Biochemist: The target is an asterid SCP domain-containing protein: MELPLTWDSNLENYAKWWASQRREDCRLRHSFPEGDFKLGENIYWGSGNTWTPTEAVNAWADEQKYYDYASNSCVEGQLCGHYTQIVWKSTRRVGCARVICDSGDVFMTCNYDPPGNYIGEKPY

The starting nanobody, numbered sequentially, is: QVQLQESGGGLVQPGGSLRLSCAASGSTFSNVAMGWYRQTPGNQRELVATIAPFGFTRYADSLKGRFTISRENAENTVYLQMNSLKPEDTAIYYCKYVRLVGSDDFVAYWGQGTQVTVSS

Folding the sequences together gives this model.
């Protein structure tokens, strides 16, 4: 199916940089919104400062229950893109970081290289 | 205001190599992405390669293996090494510079372009 992801310290540094930019506003906003510069990127916001990276990853992975492989589609009204990026066939590396925002909420981001979620392609 | 200075274009025979450079004045590369695009007459600009902060690269699928993007942060410069050039690579090559301003605004700048001509 897919190969295990390897932790990459440069992706981690990228994630730390982006998370630090969100400390004051804690907004769910992707880095570099243009697709040409886009790394694979899963972002997460959690209310309260007790959220952990494991909880964010579980929330992303749980999107699998909405994903239909045969049609390469997601249940209407739901999201599947975090899951499909995690399991993307060509993605090899990941790095993550989180920040506790000024509000007390948590922003977390993971970056993936090569990026996944190309429109019209299945993740595996 | 960022100023971009492109260089390295020119005339080259098929199979040859060129190295394009794009120097950005006025800021560090730590939160900057840069890319190379190319354009032939009558067509839209197409992606060649990008390099994100911390050195992550992306290439157009059709150009894999022949072109390499790199950056030199100390010189605020990005490079495009073009090998095994073909007549179809003839185009104006544009540098694009994208930076984060403040915490949430991405601002893009384009260079003026440098001509690459591949012909025998």
């Amino acid at each position: 199916m897919e190969l295990p992801l390897t932790w990459d310290s440069n992706l981690e540094n990228y994630a730390k940089w982006w998370a630090s930019q969100r400390r004051e506003d804690c907004r769910l906003r992707h880095s570099f919104p243009e697709g040409d510069f886009k790394l694979g990127e899963n972002i997460y916001w959690g209310s309260g400062n007790t959220w952990t990276p494991t909880e964010a990853v579980n929330a992303w992975a749980d999107e699998q229950k909405y994903y239909d492989y045969a049609s390469n589609s997601c249940v209407e009204g739901q999201l599947c893109g975090h899951y499909t990026q995690i399991v993307w066939k060509s993605t090899r590396r990941v790095g993550c970081a989180r920040v506790i925002c000024d509000s007390g909420d948590v922003f977390m981001t993971c970056n993936y290289d090569p990026p996944g979620n190309y429109i019209g392609e299945k993740p595996y | 205001q960022v100023q971009l200075q492109e260089s390295g274009g020119g005339l080259v025979q098929p199979g040859g190599s060129l190295r394009l450079s794009c120097a950005a004045s006025g800021s560090t590369f730590s939160n900057v992405a840069m890319g190379w695009y190319r354009q032939t007459p009558g067509n839209q600009r197409e992606l060649v390669a990008t390099i994100a902060p911390f050195g992550f690269t992306r290439y157009a699928d059709s150009l894999k293996g022949r072109f390499t993007i790199s950056r030199e942060n100390a010189e605020n410069t990005v490079y495009l090494q073009m090998n095994s050039l073909k007549p179809e690579d003839t185009a104006i090559y544009y540098c694009k510079y994208v930076r984060l301003v403040g915490s949430d605004d991405f601002v893009a700048y384009w260079g003026q372009g440098t001509q690459v001509t591949v012909s025998s």

Structural biologist: All structures and binding effects here are computed, not measured, and may be mistaken.

Biochemist: What does the binder swap N31E do to the interaction?

Structural biologist: It's predicted to tighten it, so this candidate becomes the reference. Both side chains rest against target W17 from CDR1, leaving the gain unexplained.

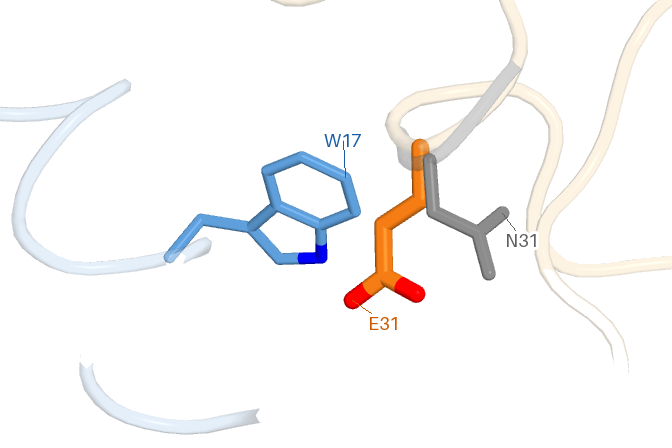
N31E beside target W17, with the old side chain gray, the new orange and target residues blue. In every panel, a dashed line is a polar contact in that particular model; the description keeps to bonds found in a majority of the models.

Biochemist: How's binding affected by L100R, in CDR3?

Structural biologist: Very negatively, as modelled. Leucine lies against target W17 and Q21; arginine instead hydrogen-bonds to the backbone of target H30 and S31. Binder S103 also loses its bond to target R22. Leucine stays.

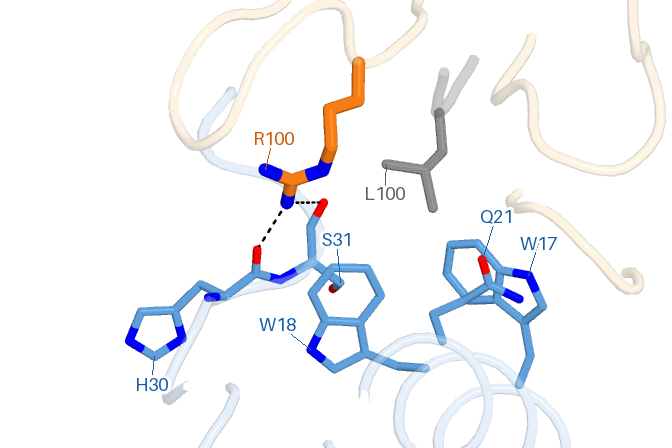
L100R with target W17, Q21, H30 and S31.

Biochemist: Does F106L, also in CDR3, gain or lose affinity?

Structural biologist: It loses a lot of predicted affinity. Phenylalanine nestles against target W18, S31, F32 and P33. The leucine candidate can't be placed reliably, so I can only infer that the ring matters.

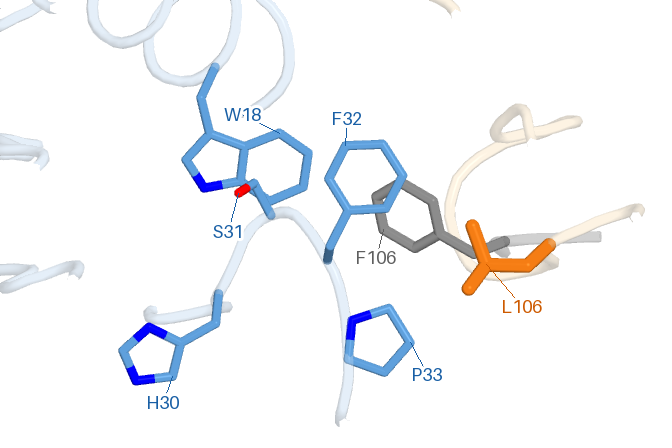
F106L with target W18, S31, F32 and P33.

Biochemist: Would R58F, in CDR2, hurt the binder's grip?

Structural biologist: Yes, the expected grip is far weaker. Arginine hydrogen-bonds to the backbone of target G35 and D36, which a phenyl ring cannot do. That may be why, though this candidate's placement is uncertain.

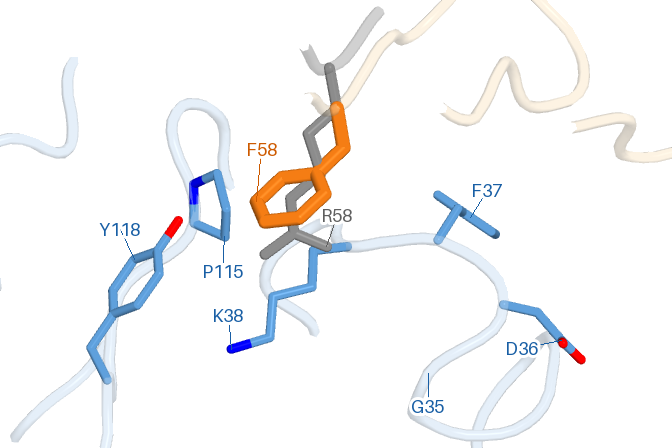
R58F with target G35, D36 and K38.

Biochemist: What does S103T do to the interaction?

Structural biologist: Nothing notable; the predicted interaction holds. Either CDR3 residue bonds to target R22 through its own backbone, which probably makes the extra methyl unimportant. The reference keeps serine.

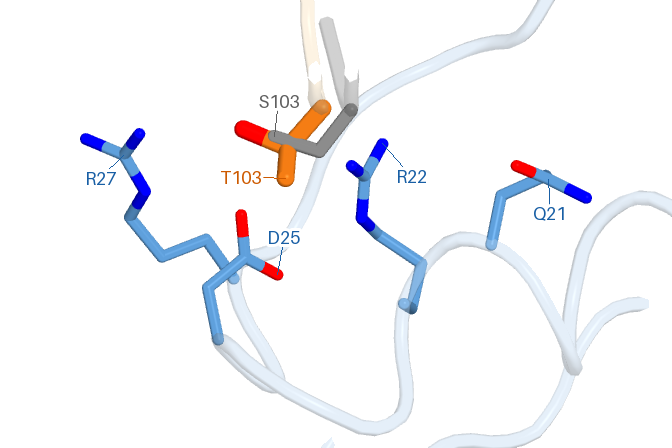
S103T with target Q21, R22 and D25.

Biochemist: How's binding affected by F56Y, in CDR2?

Structural biologist: It's predicted to suffer badly. Phenylalanine meets target N10, L11, L39 and D113. Tyrosine keeps those and adds hydrogen bonds to target R93 and D113, but binder F54 loses target Y14. Accommodating the hydroxyl may disturb neighboring packing.

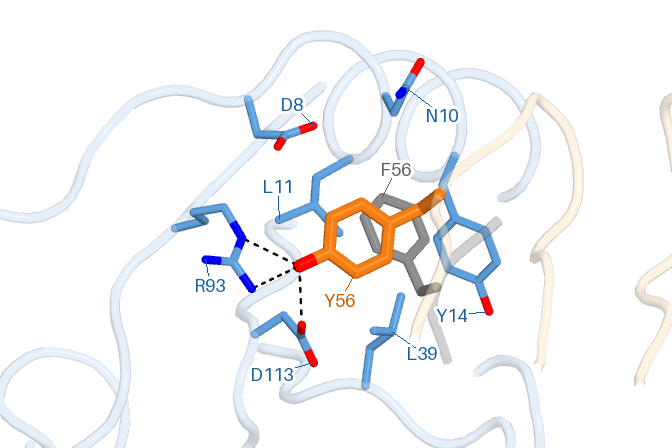
F56Y with target N10, L11, L39, R93 and D113.

Biochemist: Does G55D with F56I gain or lose affinity against the reference?

Structural biologist: It gains predicted affinity, and both swaps carry forward. Isoleucine keeps target N10, L11 and L39 and trades D113 for Y14, plausibly a better partner for a hydrophobic side chain. Binder position 55 makes no lasting contact either way, but neither swap can be credited alone.

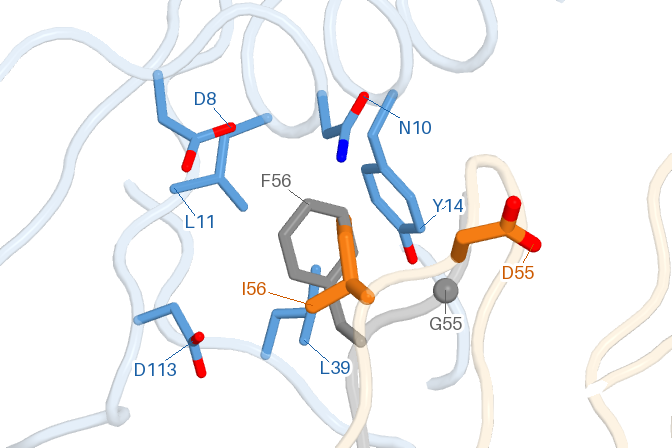
G55D and F56I with target N10, L11, Y14 and L39.

Biochemist: Would P53M hurt the grip?

Structural biologist: Yes, modelled binding weakens. This CDR2 proline sits against target Y14 and F32. Methionine leaves them for target W17, which binder E31 stops touching. The compact ring seems the better fit.

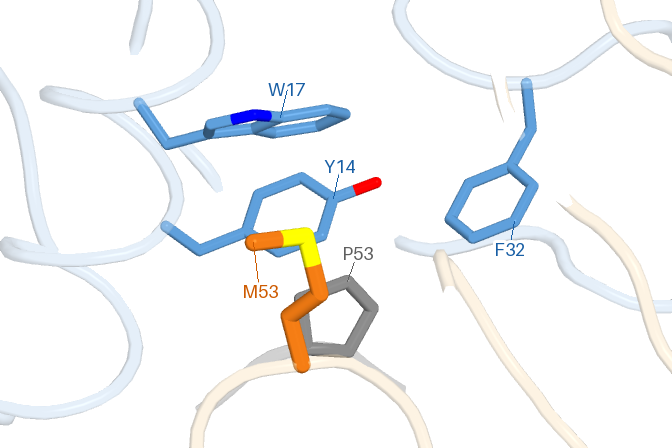
P53M with target Y14, W17 and F32.

Biochemist: Tell me what F106R does to the interaction.

Structural biologist: It loosens it greatly, by prediction. Arginine touches target F32 and bonds to its backbone but gives up W18, S31 and P33. Binder A33 and P53 also lose target F32. A charge apparently suits this largely nonpolar patch poorly.

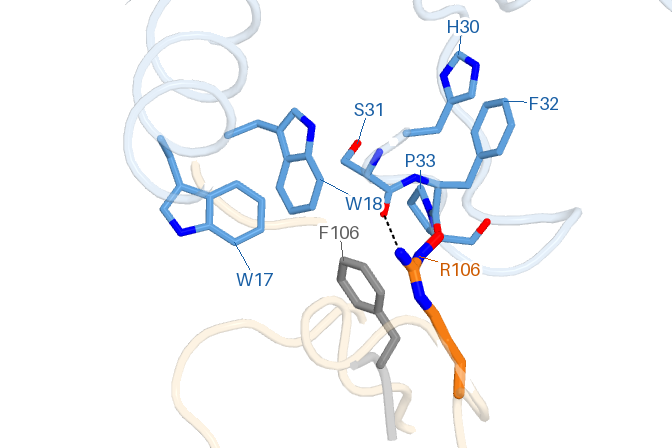
F106R with target W18, S31, F32 and P33.

Biochemist: And how's binding affected by F106E?

Structural biologist: Computed binding falls sharply. Of phenylalanine's partners, glutamate retains only target P33, and the binder shifts position. Both charges fare badly, suggesting that the lost ring packing is the problem.

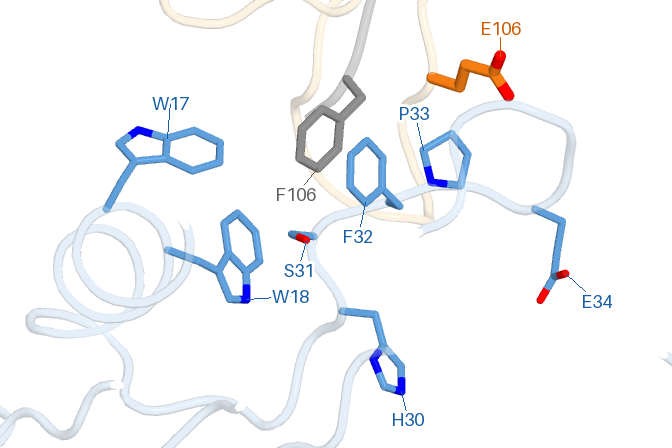
F106E with target W18, F32, P33 and E34.

Biochemist: Does L100E gain or lose affinity?

Structural biologist: It's expected to lose heavily. Glutamate abandons leucine's partners, target W17 and Q21, and merely grazes R29. Binder S103 loses its backbone bond to target R22, as with L100R. This spot seems to prefer a nonpolar side chain.

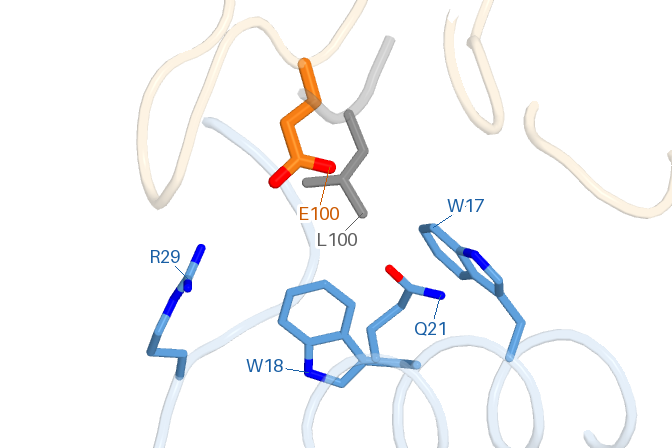
L100E with target W17, Q21 and R29.

Biochemist: Would F54W with I56S hurt the grip?

Structural biologist: Yes, severely, the predictions say. In the reference, F54 covers target N13, Y14 and W17, while I56 covers target N10, L11, Y14 and L39. No dependable arrangement emerges for the candidate. Tryptophan might crowd the helix, or serine might leave it uncovered; the effects can't be separated.

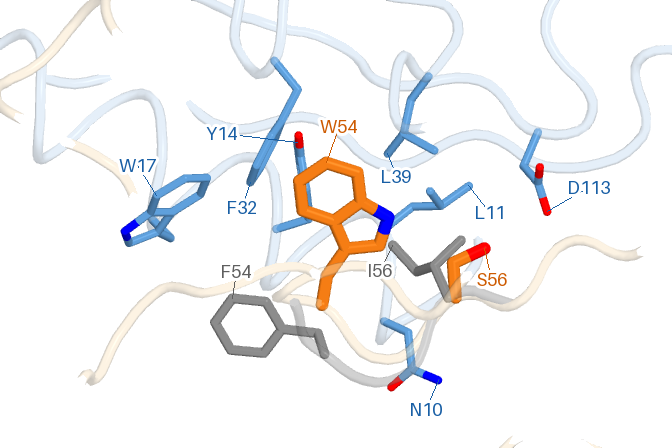
F54W and I56S laid onto the reference's pose, with target L11, Y14, W17 and L39.

Biochemist: What does F106W do to the interaction?

Structural biologist: It loosens the modelled interaction, though less than leucine, arginine or glutamate there. Tryptophan keeps target S31 and P33, bonds to the S31 backbone and reaches W17, but loses W18 and F32. Aromatic character probably helps, with ring size mattering too.

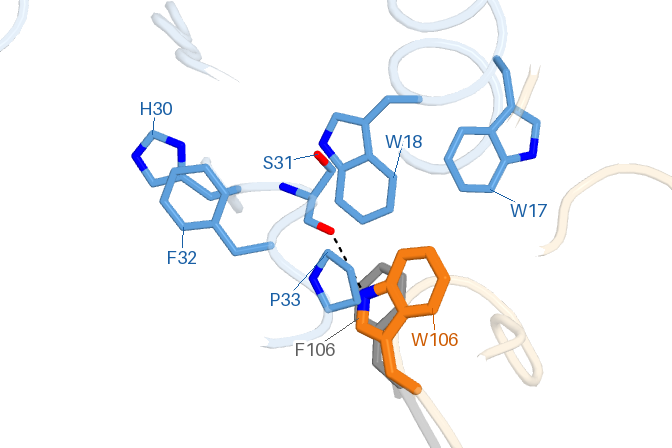
F106W with target W17, W18, S31, F32 and P33.

Biochemist: How's binding affected by A52L, in CDR2?

Structural biologist: Positively, by prediction, making this the new reference. Alanine only brushes target Y14, whereas leucine settles against Y14, F37 and L39, apparently filling spare hydrophobic space.

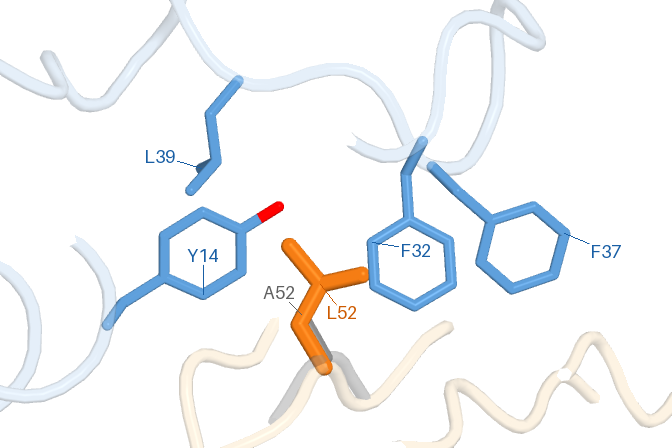
A52L with target Y14, F37 and L39.

Biochemist: Does M34L with L100R gain or lose affinity?

Structural biologist: It loses predicted affinity, so neither swap stays. CDR1 position 34 hardly reaches target F37 with either residue. At 100, arginine trades target Q21 for W18 and bonds to the H30 and S31 backbone, but sits near the target's positive R22. Repulsion may contribute, and L100R's earlier loss alone makes it the likelier cause.

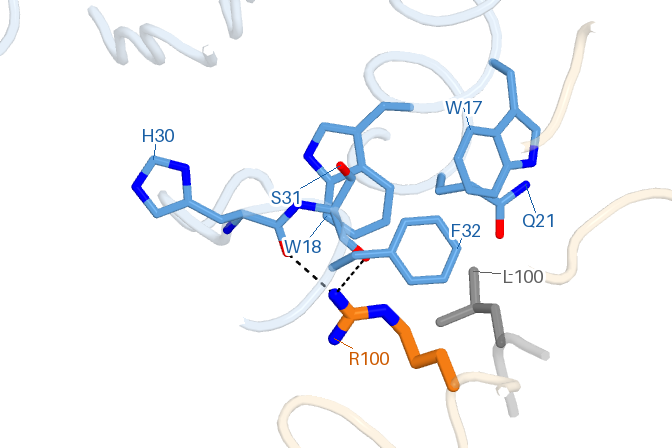
L100R with target W18, Q21, H30 and S31.

Biochemist: Which design comes out best overall?

Structural biologist: The one carrying N31E, A52L, G55D and F56I. Its interface is confidently modelled, and it's predicted to bind far better than the start: QVQLQESGGGLVQPGGSLRLSCAASGSTFSEVAMGWYRQTPGNQRELVATILPFDITRYADSLKGRFTISRENAENTVYLQMNSLKPEDTAIYYCKYVRLVGSDDFVAYWGQGTQVTVSS

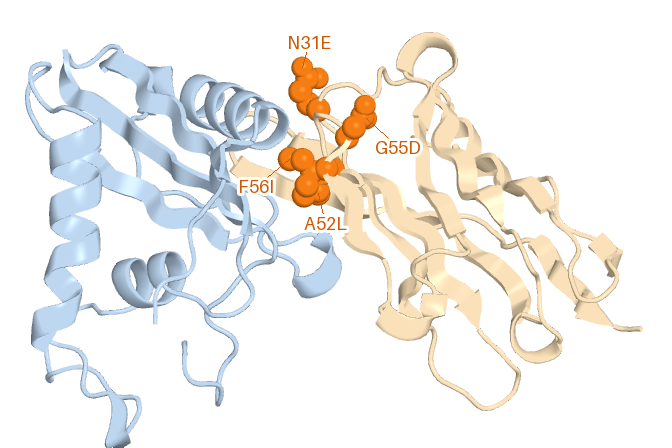
The final complex, target pale blue and binder pale orange, with side chains that differ from the start as orange spheres.

Biochemist: So what does this target want from a binder?

Structural biologist: The predictions favor closely fitting hydrophobic side chains over the target's Y14, W17, W18, F32, F37 and L39. In the binder's CDR2, that means leucine at 52, proline at 53, phenylalanine at 54 and isoleucine at 56, the last judged only alongside D55. In CDR3, they favor leucine at 100 and especially phenylalanine at 106.

Among polar binder residues, they favor glutamate at 31 and arginine at 58, which bonds to the target's backbone, while 103 accepts serine or threonine. Binder Y37 also bonds to target D36, and binder D104 pairs with target R29, though no swap tests either.

They argue against charges at 100 or 106, a smaller or larger replacement for F106, methionine at 53, tyrosine at 56 and phenylalanine at 58. Here, new hydrogen bonds don't appear to repay lost packing.